# Fitting a minibinder to a MerR family regulator

The binder covers a mostly helical surface of its target, a DNA-binding transcriptional regulator of the MerR family, where methionines and aromatic rings lie among charged side chains.

Target sequence: MSYTISEVAKMMGIKPSALRYYDKEDLLPDVKRVNGIRIFEDKDFGWLRVLSCLKNTGMPISKIKKYVQLAQLGDESLEERYELIKEQRENVQKQIDQLNYYMQELDYKDWYYQTAIKYGSEEVVKSKIHYASMEPDKIPKLDDELEVTKH

Starting binder, 92 residues: GLEEAKERLRRIFEKVKTPDDLEKVDLSEAIAAINQDPDLRDKAIEEAAKLLKEKIGVGKDDEEKIKAIRAFLFSVANQIGNERAMDAALKI

Structure prediction before any mutation:
Amino acid sequence: MSYTISEVAKMMGIKPSALRYYDKEDLLPDVKRVNGIRIFEDKDFGWLRVLSCLKNTGMPISKIKKYVQLAQLGDESLEERYELIKEQRENVQKQIDQLNYYMQELDYKDWYYQTAIKYGSEEVVKSKIHYASMEPDKIPKLDDELEVTKH
Amino acid sequence: GLEEAKERLRRIFEKVKTPDDLEKVDLSEAIAAINQDPDLRDKAIEEAAKLLKEKIGVGKDDEEKIKAIRAFLFSVANQIGNERAMDAALKI
Repeated sequence: MSYTISEVAKMMGIKPSALRYYDKEDLLPDVKRVNGIRIFEDKDFGWLRVLSCLKNTGMPISKIKKYVQLAQLGDESLEERYELIKEQRENVQKQIDQLNYYMQELDYKDWYYQTAIKYGSEEVVKSKIHYASMEPDKIPKLDDELEVTKH
Repeated sequence: GLEEAKERLRRIFEKVKTPDDLEKVDLSEAIAAINQDPDLRDKAIEEAAKLLKEKIGVGKDDEEKIKAIRAFLFSVANQIGNERAMDAALKI
């Protein structure tokens, strides 16, 4: 069965501009043109998934092109293709670790705003935090945060 | 099991009569039904296709109706991220 760029984009949940980019950069060597129009077939979806994964995880275009060229060589390039994938897995792990670090700041802000909403005041929260002793990525302990004396 | 997934799919597709009705289907419920047994996702896609072909009335040479069902089930399988389920959708 055959598909247009618009149909493939919808089926894969990606922008049509991403497919046009793949075409422009010669990442679609086996996708046909019929009367100047790209026509995708069922066999093309596996390749598109790989390209989308590599691009969206930040693999440089030069390495994506190398991966495409190696894939065309068949089994003789298996080890080289594996090394590119292994490197990309490591890069993705670094991205995961960095996002986990940023999540600590958001966890603090989540606590901060929930507390400020509870008291109706940011100033009340700020007065209870000893900023000089606090790491930016840690949620402070609120032991002894008893508000019965405030009227 | 596959029989429980088929029953859920029957309920999910109950109001489907035309290819356009596929846009009204609760996608998260369809994903959950197909994803119910990780080992049977491809078979669940096949059963979903049979149900939708019956509900929509797909005849011989009904390429546009088959394409709509395939596109819908492929989008479900793609959101699951399962290659076997996506391949099953493309064989519809």

None of these binders has been made or tested, so structures and binding effects alike are predictions. Each round edits the current lead, the best design so far. Edited residues always belong to the binder, and the residues they touch belong to the target.

## The target's N-terminal end

Round 1 tries Lys67→Tyr in binder helix 5. The lysine rests against target Met1 and Tyr3, hydrogen-bonds to the Ser2 backbone and forms a salt bridge with Glu7. The variant is predicted to bind worse, so the starting design stays. No reliable pose emerges, but tyrosine lacks the positive charge that complements Glu7, a likely cost.

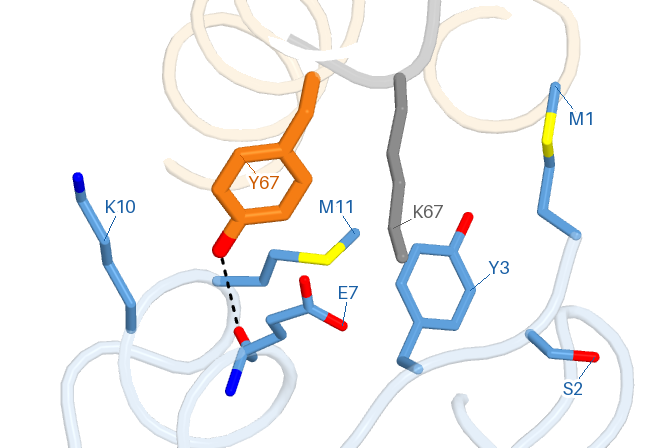
Lys67→Tyr near target Met1, Ser2, Tyr3 and Glu7, with the old side chain gray, the new one orange and target residues blue. Each close-up shows one of several predicted models, with close polar atoms joined by dashes; a bond that most other predictions lack is treated as absent in the text.

Round 2 makes Glu23→Asp + Ser75→Ala. Glu23, in helix 2, forms a salt bridge with target Lys10, while Ser75, in helix 5, only grazes Met11. The pair scores above the starting design and becomes the current lead. Asp23 keeps the bridge, and Ala75 settles against Met11. A methyl group probably suits methionine better than a hydroxyl does, though either edit could be responsible.

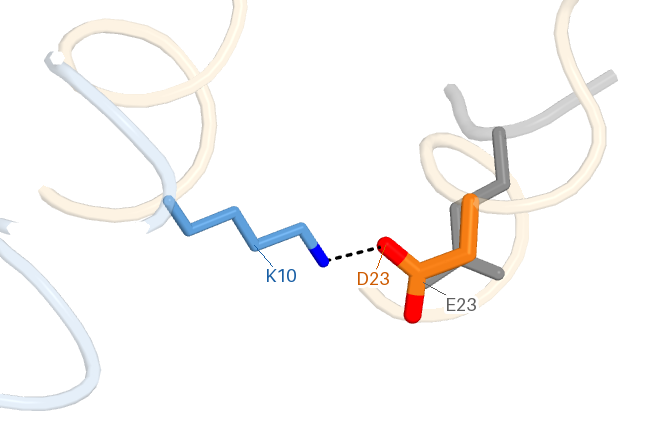
Glu23→Asp beside target Lys10.

In round 3, Asp23→Asn + Arg70→Lys alters the partner of target Lys10 and a helix 5 arginine that touches Met1 and pairs with Asp42. Predicted binding is about the same, and neither edit is kept. Asn23 hydrogen-bonds to Lys10 and Lys70 preserves both arginine contacts, which may explain the tolerance.

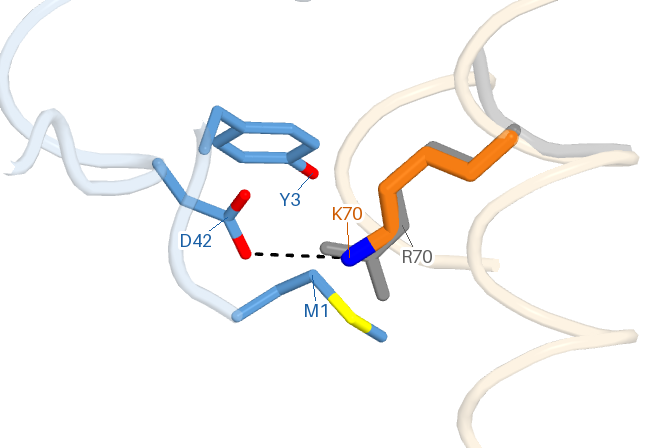
Arg70→Lys with target Met1, Tyr3 and Asp42.

## Binder helix 5 against the target

Round 4 tests Ala71→Ile, where the alanine touches only target Met11. The edit is predicted to stabilize the complex and is carried forward. Ile71 reaches Tyr3, Glu7 and Lys10 as well as Met11, and binder Arg70 gains packing against Tyr3. The larger, branched side chain apparently fills space that alanine leaves empty.

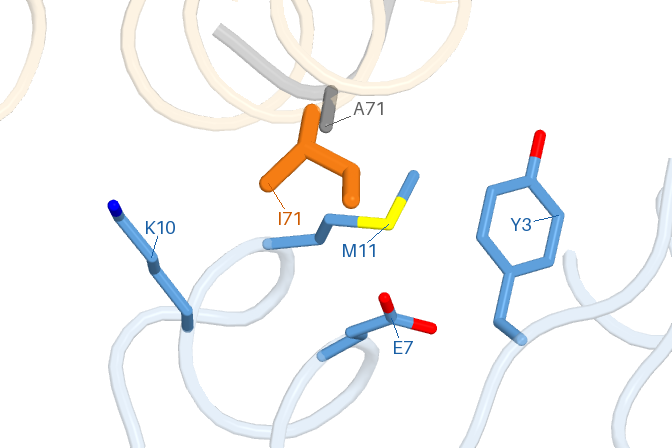
Ala71→Ile among target Tyr3, Glu7, Lys10 and Met11.

Round 5 reverses two helix 5 charges with Glu63→Lys + Lys67→Glu. Glu63 has no lasting target contact, whereas Lys67 engages Met1, Ser2, Tyr3 and Glu7. The variant scores far below the current lead and is dropped. Its placement on the target is uncertain, but repulsion between Glu67 and target Glu7 is a plausible cause.

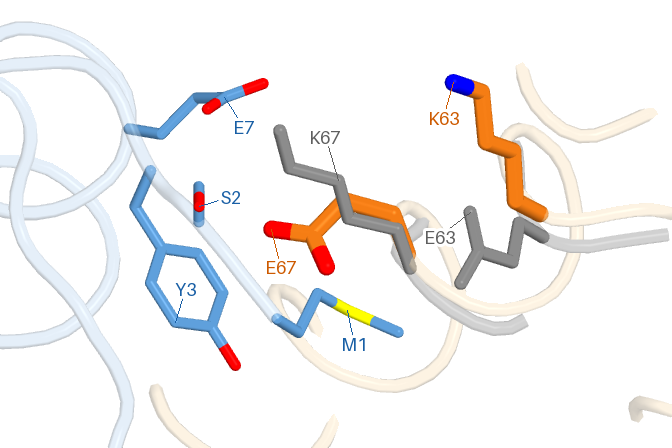
Glu63→Lys + Lys67→Glu, overlaid on the earlier design's pose, with target Met1, Ser2, Tyr3 and Glu7.

Round 6 brings Arg70→Ile + Phe74→Leu. Arg70 lies against target Met1 and Tyr3, hydrogen-bonds to Tyr3 and pairs with Asp42; Phe74 contacts Met11, Met12 and Phe45. This design is predicted to bind far worse and is set aside. It cannot be positioned reliably. Losing the charge, the broad aromatic ring or both could account for the drop.

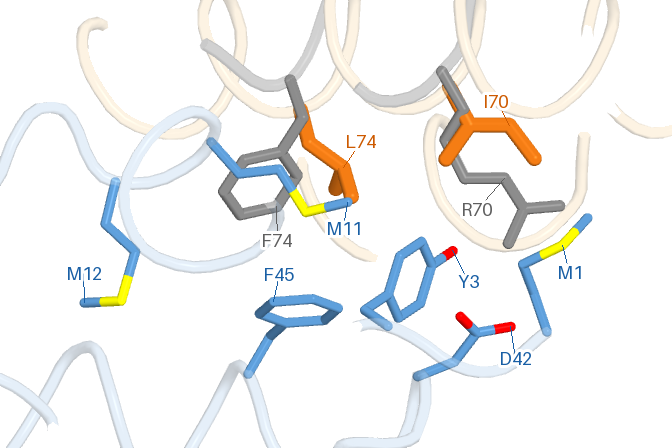
Arg70→Ile + Phe74→Leu with target Met1, Tyr3, Met11, Met12, Asp42 and Phe45.

## Around target Met12 and Arg49

Round 7 combines Asn78→Phe + Met86→Gln. Asn78, in helix 5, touches target Met12 and hydrogen-bonds to its backbone, while Met86, in helix 6, leans on Arg49. The result is superior by the score and becomes the current lead. Phe78 meets Met12 and Ser52, Gln86 hydrogen-bonds to Arg49, and binder Phe74 loses contact with Met12. Either the new packing or a polar partner for arginine could help; this round cannot separate them.

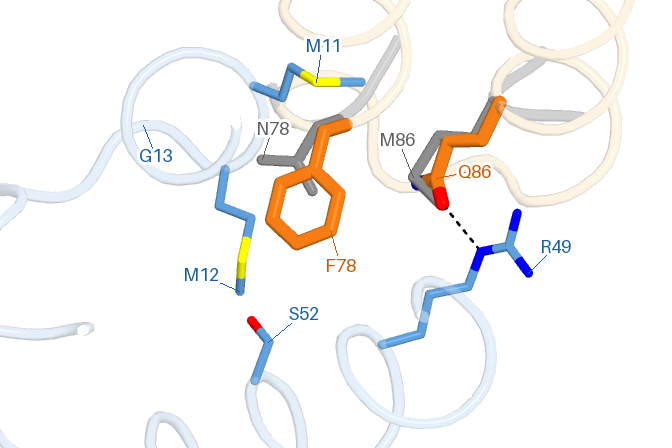
Asn78→Phe + Met86→Gln near target Met12, Arg49 and Ser52.

## Across binder helices 5 and 6

Round 8 tries Lys67→Tyr + Ala75→Phe. Lys67 holds the target's first three residues and Glu7, and Ala75 sits on Met11. The pair is predicted to destabilize the complex greatly and is not kept. Tyr67 retains the packing and backbone hydrogen bond but touches Glu7 without a salt bridge. Phe75 reaches Met11 and Gly13, while binder Ile71 loses Tyr3. The missing charge and the added bulk may both contribute.

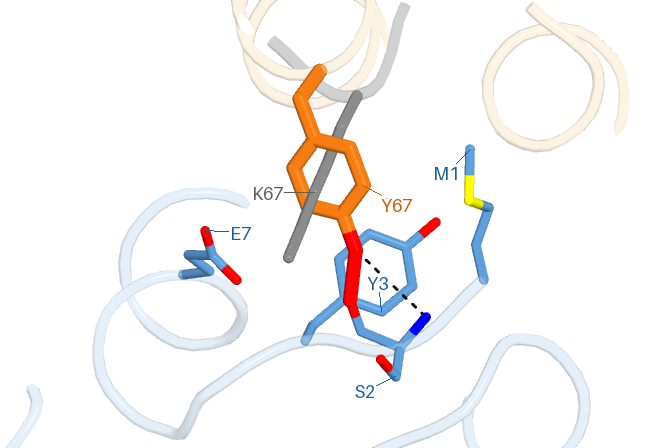
Lys67→Tyr beside target Met1, Ser2, Tyr3 and Glu7.

Round 9 makes Ile71→Leu + Asp87→Glu. Ile71 contacts target Tyr3, Glu7, Lys10 and Met11, and Asp87, in helix 6, forms a salt bridge with Arg49. The variant is far inferior by the score, so the current lead stands. Leu71 misses Lys10, Glu87 finds no steady partner, and binder Arg70 loses its bridge to Asp42, although Phe78 gains contact with Arg49. Both edits conserve chemistry, which suggests that shape and length matter.

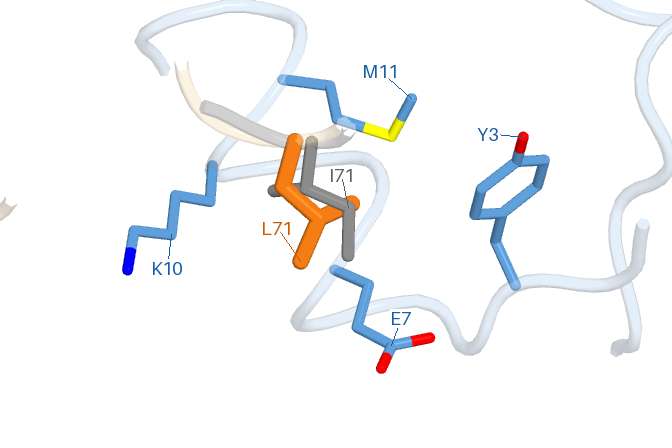
Ile71→Leu among target Tyr3, Glu7, Lys10 and Met11.

In round 10, Ile71→Tyr + Leu90→Val changes that same isoleucine beside target Met11 and a helix 6 leucine resting on Phe45. Predicted binding is far worse, and both edits are discarded. No dependable pose is available to inspect. Tyrosine may be too large for its space, or valine too short to reach Phe45.

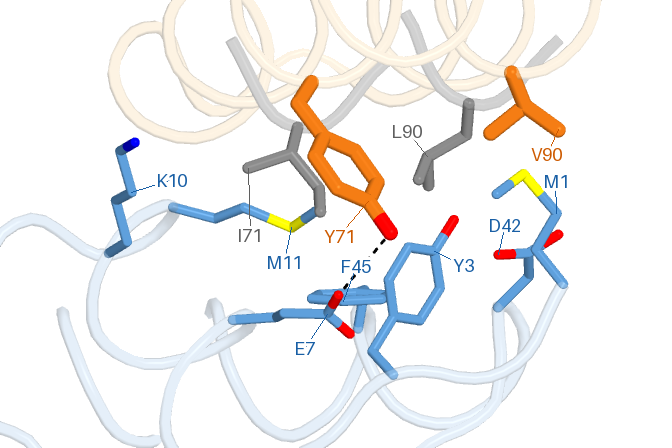
Ile71→Tyr + Leu90→Val with target Tyr3, Glu7, Lys10, Met11, Asp42 and Phe45.

Round 11 tests Lys67→Ala + Gln79→Met. Lys67 links the target's N-terminus and Glu7, while Gln79, in helix 5, just brushes Gly13. The design scores far below the current lead, which remains. Neither new residue keeps a steady contact, and binder Arg70 loses its hydrogen bond to Tyr3 and bridge to Asp42. Removing the lysine plausibly unsettles this polar cluster, though its effect is not isolated.

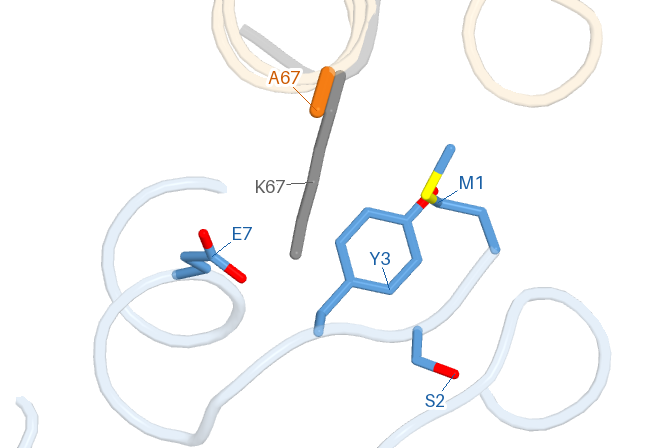
Lys67→Ala near target Met1, Ser2, Tyr3 and Glu7.

Round 12 applies Ile71→Gly + Leu90→Ile, at the isoleucine spanning target Tyr3, Glu7, Lys10 and Met11 and the leucine on Phe45. These edits are predicted to destabilize the complex severely and are dropped. Gly71 scarcely reaches Met11, whereas Ile90 keeps Phe45 and adds Asp42. Lost packing and glycine's tendency to loosen helices are likely factors, although Ile90 may share the blame.

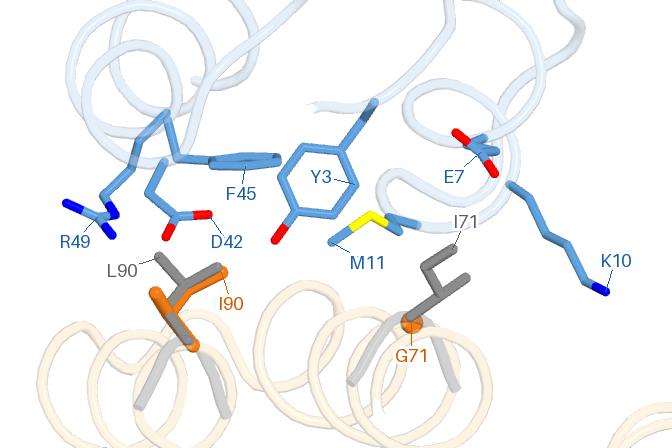
Ile71→Gly + Leu90→Ile with target Tyr3, Glu7, Lys10, Met11, Asp42 and Phe45.

Round 13 introduces Lys67→Gln + Leu90→Tyr, replacing the partners of target Glu7 and Phe45. The variant is predicted to bind far worse and is not adopted. Gln67 preserves the contacts with Met1, Ser2 and Tyr3 but lacks the Glu7 bridge. Tyr90 touches Asp42 and Phase45, and binder Phe78 gains Arg49. However, binder Arg70 loses its polar links to Tyr3 and Asp42, and Asp87 its bridge to Arg49. Extra packing seems a poor trade for these charge pairs.

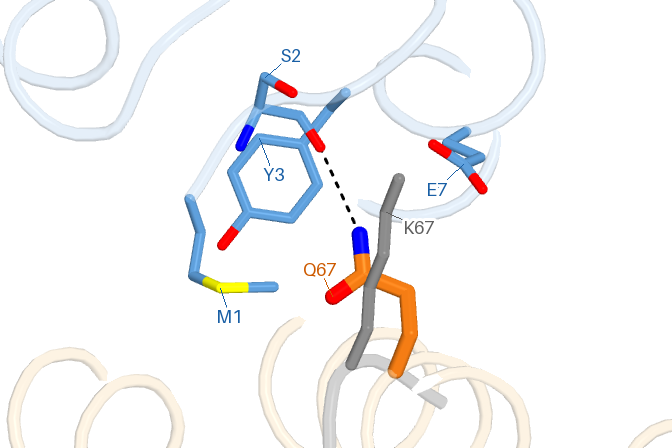
Lys67→Gln beside target Met1, Ser2, Tyr3 and Glu7.

## Between target Met12 and Ser52

Round 14 makes Phe78→Asn, replacing the ring that lies against target Met12 and Ser52. The score is essentially unchanged, and the current lead keeps Phe78. Asn78 touches Met12 and regains the backbone hydrogen bond, while binder Phe74 recovers Met12, perhaps compensating for the ring. This points to Gln86 as the likelier source of the gain in round 7.

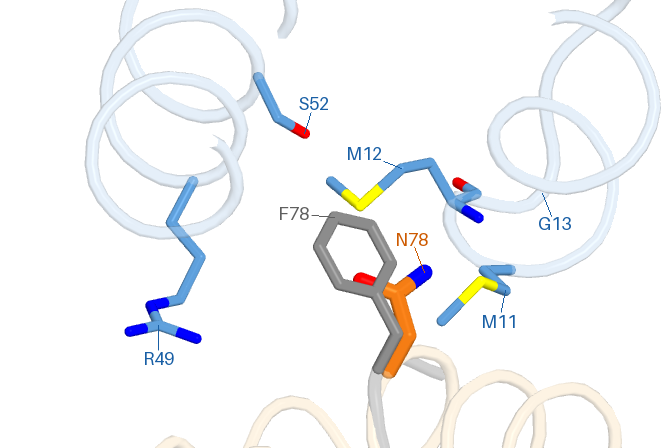
Phe78→Asn near target Met12, Arg49 and Ser52.

Round 15 tries Phe78→Leu + Asp87→Pro. Phe78 contacts target Met12 and Ser52, and Asp87 pairs with Arg49. By the score the variant is far inferior, and it is rejected. Leu78 touches Met12 and Arg49, but Pro87 makes no lasting contact, and binder Glu83 also loses its bridge to Arg49. Proline removes a charge and may distort helix 6, though leucine's share is unknown.

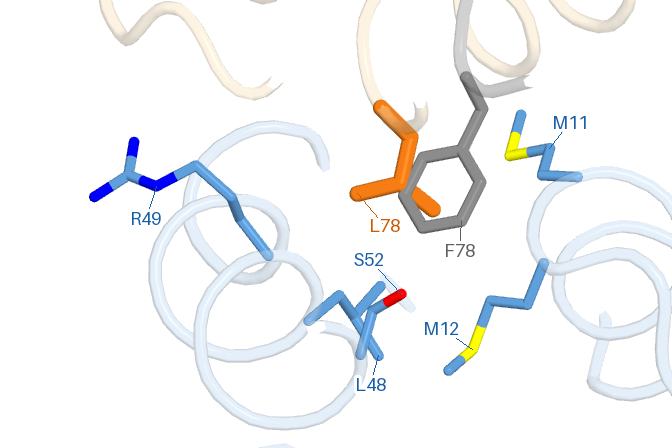
Phe78→Leu with target Met12, Leu48, Arg49 and Ser52.

## The whole interface

The best design comes from round 7 and carries Glu23→Asp + Ala71→Ile + Ser75→Ala + Asn78→Phe + Met86→Gln. It is predicted to bind far better than the start, with a confidently modelled interface.

Final binder: GLEEAKERLRRIFEKVKTPDDLDKVDLSEAIAAINQDPDLRDKAIEEAAKLLKEKIGVGKDDEEKIKAIRIFLFAVAFQIGNERAQDAALKI

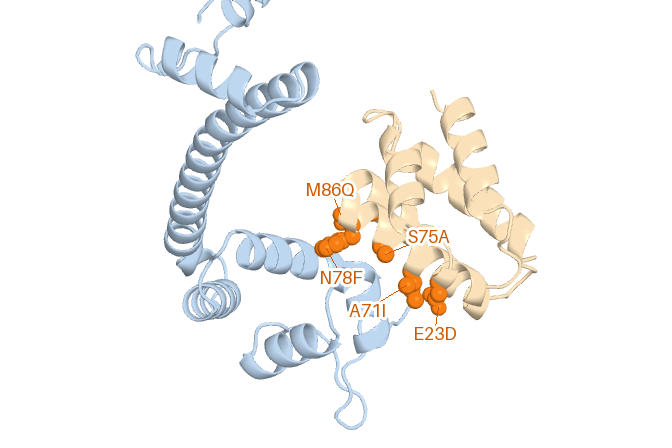
The final complex, with the target pale blue, the binder pale orange and side chains that differ from the start as orange spheres.

The predictions favor a closely fitted hydrophobic center. Binder Ile71, Phe74 and Ala75 surround target Met11, while Phe74 and Leu90 cover Phase45. Isoleucine at 71 has the clearest support, since it helps as a single edit. Position 78 accepts phenylalanine or asparagine.

Around that center, they favor complementary polar groups: binder Lys67 for target Glu7, arginine or lysine at 70 for Asp42, aspartate or asparagine at 23 for Lys10, and Glu83, Gln86 and Asp87 for Arg49. Every variant lacking Lys67 is predicted to bind worse. On the weaker evidence of paired edits, the predictions also discourage replacing Ile71, Asp87 or Leu90, placing a large ring at 75, or removing the charge at 70 together with the ring at 74.